The target is a BON domain-containing protein from Pseudomonadota.

Target sequence: MVHDGDASNTGINKRDRDDNTLTPMDQMNNPADLKITQEIRQALMKDEFSMDAKNIKVITRNGAVTLRGPVKTAAERESISALVKAMPGIKSIDNQLQVK

Starting nanobody (VHH) sequence: QLQLVESGGGLVQAGGSLRLSCTASGFTLSMGWFRQGPGKEREFVASITLAIGKINYADSVKGRFTISRDNAKNTLYLQMNSLKSEDTAVYYCAARPTPSSSTLTSEEYFDYWGKGTRVTVSS

All structures and binding outcomes described here are computational predictions, not experimental measurements.

## Design 1: F27M

F27M gives a much poorer predicted binder than the starting nanobody, which serves as the initial reference. Binder Phe27 (numbered sequentially along the chain) lies in CDR1 and rests against Ser79 and Ala82 on a target helix. With methionine, the nanobody cannot be placed reliably on the target. A flexible chain, although still hydrophobic, may cover this surface less well than a flat ring.

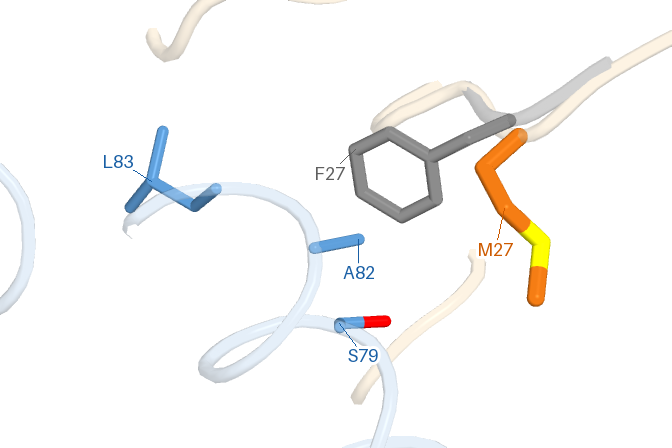
F27M overlaid on the reference pose, with the old side chain in gray, the new one in orange and target Ser79, Ala82 and Leu83 in blue. The close-ups each come from a single predicted structure, whose polar contacts are dashed; a bond that most other predictions lack is treated as absent in the text.

## Design 2: F27Y

The F27Y variant is a far poorer predicted binder than the reference. Tyrosine keeps the ring that meets target Ser79 and Ala82, yet no dependable binding mode emerges. Its hydroxyl may lack room or a hydrogen-bonding partner. Together with F27M, this suggests that the site suits both the shape and the nonpolar character of phenylalanine.

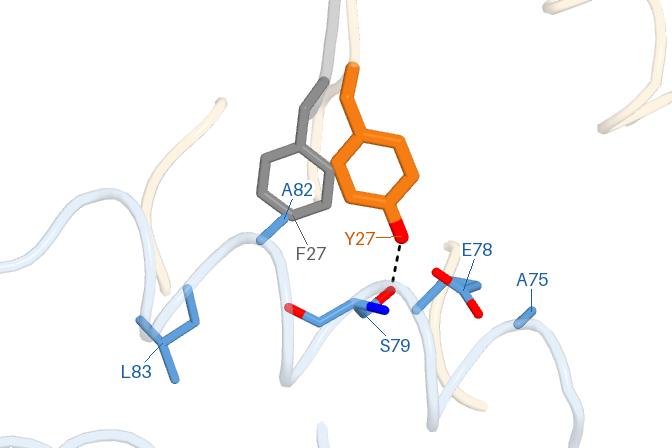
F27Y beside target Ala75, Glu78, Ser79, Ala82 and Leu83.

## Design 3: L29Q

With L29Q, the nanobody becomes a much poorer predicted binder. Leu29, also in CDR1, contacts target Phe49 and Ser79, bridging a loop and a helix. The glutamine variant has no well-defined pose from which to read new contacts. A plausible cost is that its amide must give up water to lie against the phenyl ring, whereas leucine is readily buried.

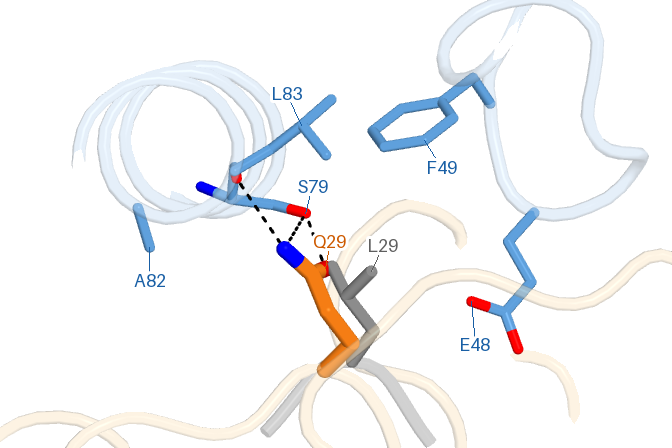
L29Q among target Glu48, Phe49, Ser79, Ala82 and Leu83.

## Design 4: I52Y

I52Y yields a markedly poorer predicted binder. In the reference, Ile52 of CDR2 lies along the target loop formed by Glu48, Phe49 and Ser50. With tyrosine, the arrangement of the complex is uncertain. The long, rigid phenol group may not fit where a compact, branched side chain sits close to the loop.

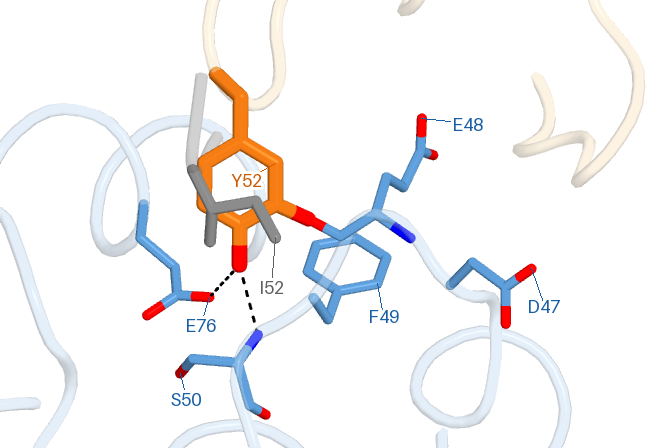
I52Y with target Asp47, Glu48, Phe49, Ser50 and Glu76.

## Design 5: I52F

The nanobody carrying I52F is a far poorer predicted binder than the reference. Phenylalanine is hydrophobic, but the packing of isoleucine against target Glu48, Phe49 and Ser50 gives way to an unreliable pose. Because this ring has no hydroxyl, the difficulty shared with tyrosine is probably aromatic size or shape.

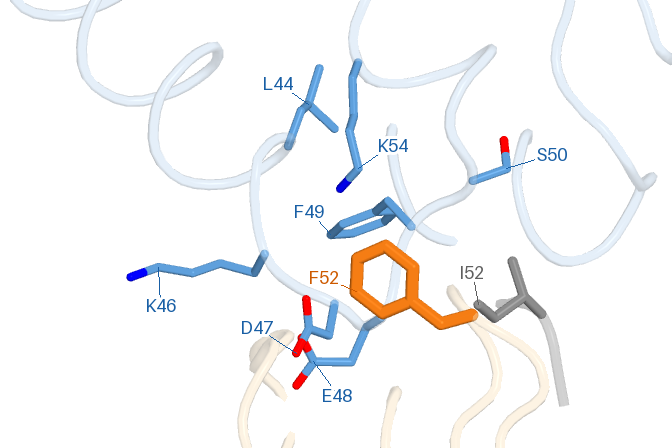
I52F superimposed on the reference pose, near target residues including Asp47, Glu48, Phe49 and Ser50.

## Design 6: S100Y

S100Y makes the nanobody a poorer predicted binder. Ser100, in CDR3, forms a hydrogen bond to target Glu48 through its backbone. Tyrosine could in principle keep that bond, but the variant is not docked with any certainty. A bulky side chain may shift the loop and misalign the backbone.

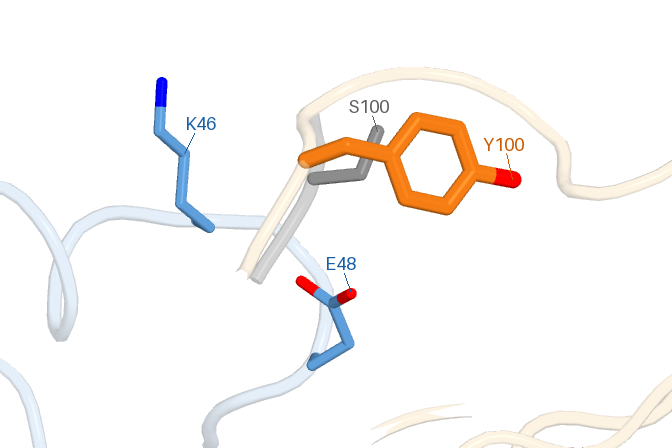
S100Y next to target Lys46 and Glu48.

## Design 7: L29Y

Introducing L29Y produces a much poorer predicted binder. Binder Leu29 sits against target Phe49 and Ser79, and although tyrosine can stack with phenylalanine, no convincing complex supports such a pairing here. The space between the target loop and helix may be too tight for the ring, or unsuited to its hydroxyl.

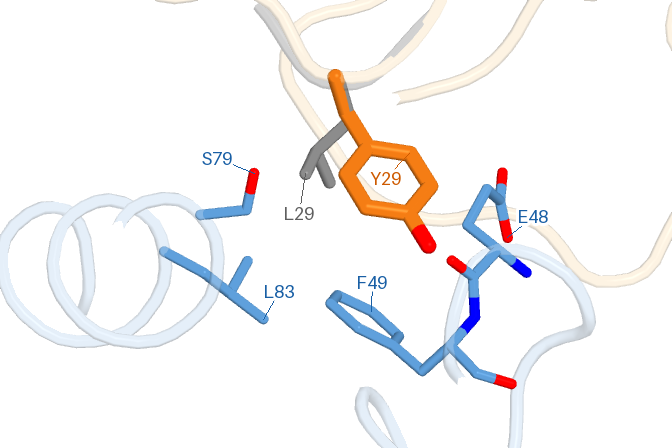
L29Y placed on the reference pose, with target Glu48, Phe49, Ser79 and Leu83.

## Design 8: I52N

Relative to the reference, I52N is a far poorer predicted binder. Asparagine is near isoleucine in size but polar, and it finds no settled position against target Glu48, Phe49 and Ser50. Excess bulk therefore seems insufficient to explain every loss at position 52, and nonpolar surface probably matters as well.

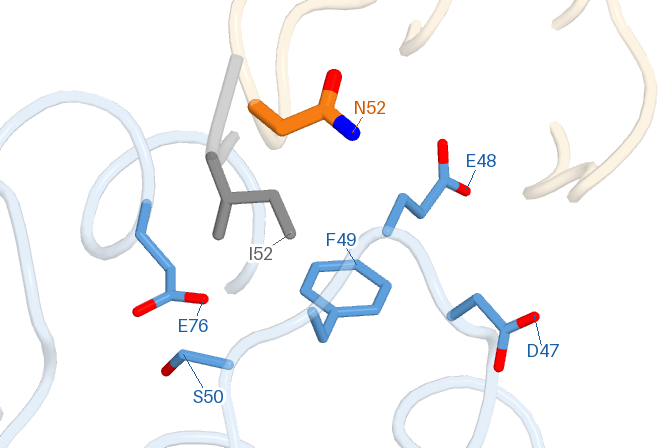
I52N alongside target Asp47, Glu48, Phe49, Ser50 and Glu76.

## Design 9: I52E

I52E results in a much poorer predicted binder. It replaces the hydrocarbon touching target Glu48, Phe49 and Ser50 with an acidic side chain, and the binding geometry becomes uncertain. Repulsion from target Asp47 and Glu48 may contribute, although loss of the isoleucine fit would account for the neutral substitutions too.

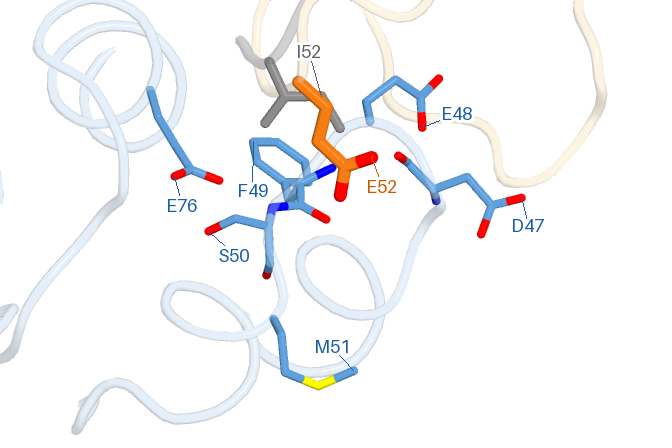
I52E overlaid on the reference pose, with the target stretch from Asp47 to Met51 and target Glu76.

## Design 10: S100D

The S100D variant is a far poorer predicted binder than the reference. The backbone hydrogen bond from binder Ser100 holds this position close to target Glu48, so aspartate would bring two negative charges together. No trustworthy pose is obtained. Charge repulsion could explain why the penalty is larger than with neutral tyrosine.

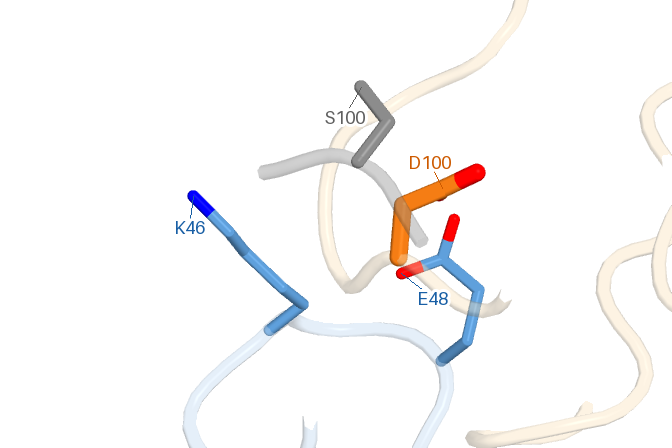
S100D mapped onto the reference pose, beside target Lys46 and Glu48.

## Design 11: L104R

L104R gives a much better predicted binder and becomes the reference. Leu104, in CDR3, only grazes target Glu48, and the arginine makes no consistent target contact in this prediction. The gains appear elsewhere: binder Leu29 now packs against target Glu48, and binder Tyr109 forms a hydrogen bond to the same residue.

The benefit may thus be indirect. A positive charge should complement the acidic target pair Asp47 and Glu48, and replacing a little-used hydrophobic side chain may help CDR3 settle into a favorable conformation.

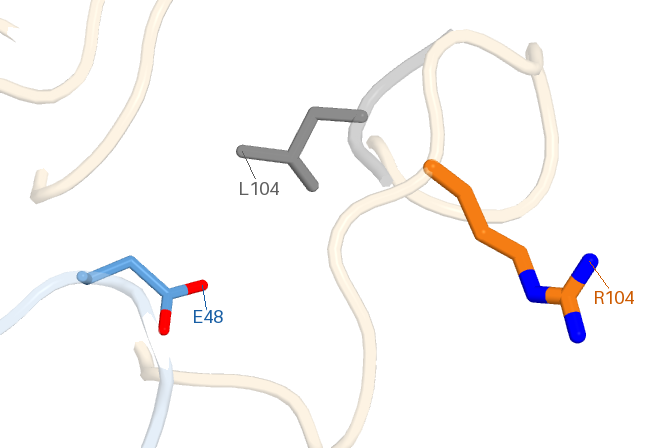
L104R shown with target Glu48.

## Design 12: S100T

Added to the L104R reference, S100T produces a much poorer predicted binder. Threonine keeps the hydroxyl of serine and adds only a methyl group, yet the pose that bonds the Ser100 backbone to target Glu48 is no longer reliably predicted. Branching next to the backbone may crowd or reshape the loop. Tyrosine, aspartate and threonine are all larger than serine, consistent with limited room.

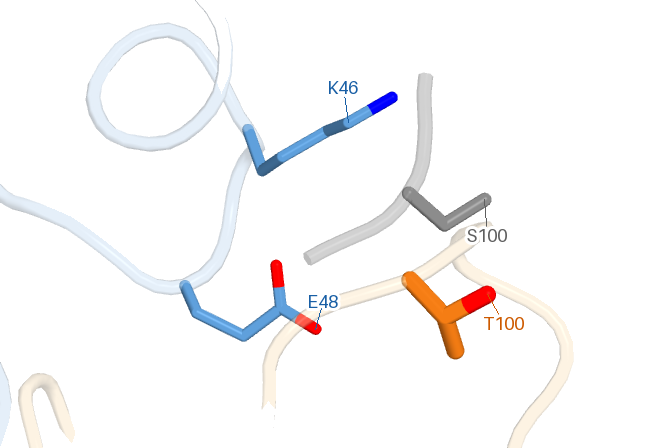
S100T near target Lys46 and Glu48.

## Design 13: P99R

With P99R, the nanobody is a far poorer predicted binder than the reference. Pro99 of CDR3 nestles among target Ala43, Lys46, Phe49 and Leu83, a largely nonpolar site, whereas the arginine variant has no clear placement. The mutation probably loosens the loop while forcing a long, charged chain into this site next to a lysine. Positive charge appears to help only where its surroundings suit it.

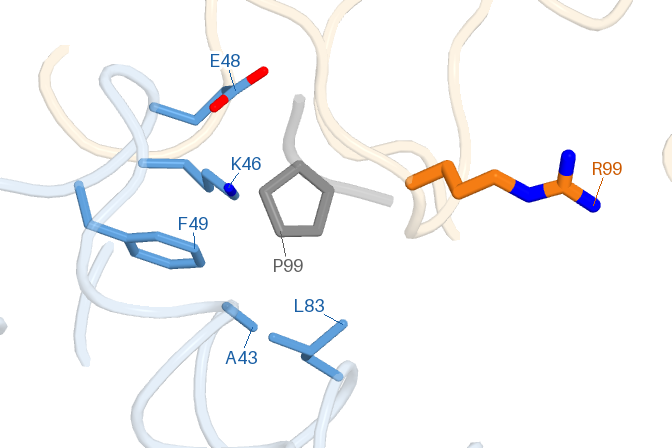
P99R superimposed on the reference pose, among target Ala43, Lys46, Glu48, Phe49 and Leu83.

## Design 14: S102R

S102R makes the nanobody a better predicted binder, and it is carried forward with L104R as the reference. Neither serine nor arginine at this CDR3 position touches the target consistently. The added contact is in CDR2, where binder Ile52 now also reaches target Lys72. Local contacts do not explain the gain, though longer-range attraction to the acidic target loop or a small change in seating could contribute.

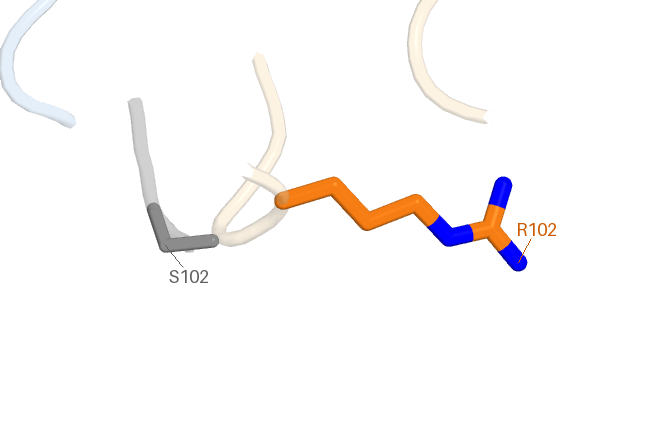
S102R, with no target residue near enough to be shown.

## Design 15: L29F

L29F yields a much poorer predicted binder than the reference with both arginines. In that reference, binder Leu29 lies against target Glu48 and Phe49, but with phenylalanine the complex is poorly defined. Since hydrophobicity is retained, the result points to shape and suggests that the hydroxyl was not the only obstacle for tyrosine.

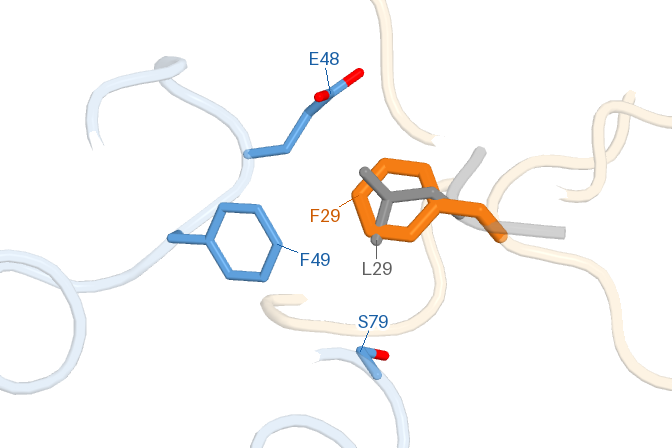
L29F beside target Glu48, Phe49 and Ser79.

## Design 16: L29D

The L29D variant is a far poorer predicted binder than the reference. Aspartate removes the nonpolar surface that leucine presents to target Glu48 and Phe49, and no reliable pose remains. Its charge may also repel Glu48. With glutamine and both aromatic residues disfavored too, position 29 seems to need a medium-sized aliphatic side chain.

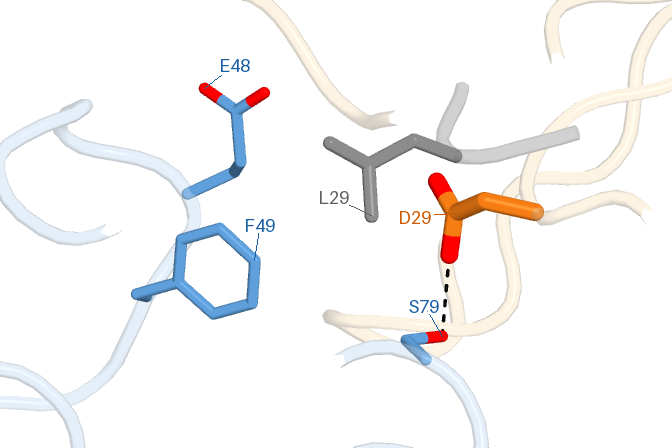
L29D with target Glu48, Phe49 and Ser79.

## Final design and target preferences

The best design combines L104R and S102R. It is a much better predicted binder than the starting nanobody, and its interface is modelled with confidence.

Final sequence: QLQLVESGGGLVQAGGSLRLSCTASGFTLSMGWFRQGPGKEREFVASITLAIGKINYADSVKGRFTISRDNAKNTLYLQMNSLKSEDTAVYYCAARPTPSSRTRTSEEYFDYWGKGTRVTVSS

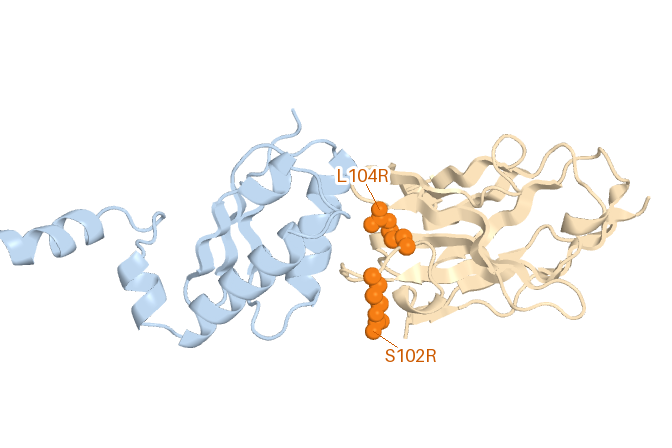
The whole final complex, with the target in pale blue, the binder in pale orange and the side chains introduced by S102R and L104R as orange spheres.

In the final model, binder Arg104 forms a salt bridge with target Asp47. This fits the proposed charge complementarity, but the contact was not consistently present when L104R was introduced, so it may not be the source of that gain. Binder Lys54 also forms a hydrogen bond to the backbone of target Asp47, and binder Ser101 forms one to target Lys46.

The predictions favor closely fitted nonpolar side chains around target Phe49 and the neighboring helices. On the binder, these are a phenyl ring at position 27 against target Ser79 and Ala82, leucine at 29 and isoleucine at 52 against the target loop, and a compact proline at 99. Serine is preferred at 100, where the backbone bonds to target Glu48. Binder Thr49 and Tyr109 also engage Glu48, and binder Ala51 meets target Phe49, Thr73 and Glu76, but no alternatives are tested at these three positions.

Around this core, the predictions favor arginine at binder positions 102 and 104, where it displaces no substantial packing. They disfavor aromatic, polar or acidic replacements at 29 and 52, methionine or tyrosine at 27, arginine at 99, and even a modest increase in bulk at 100.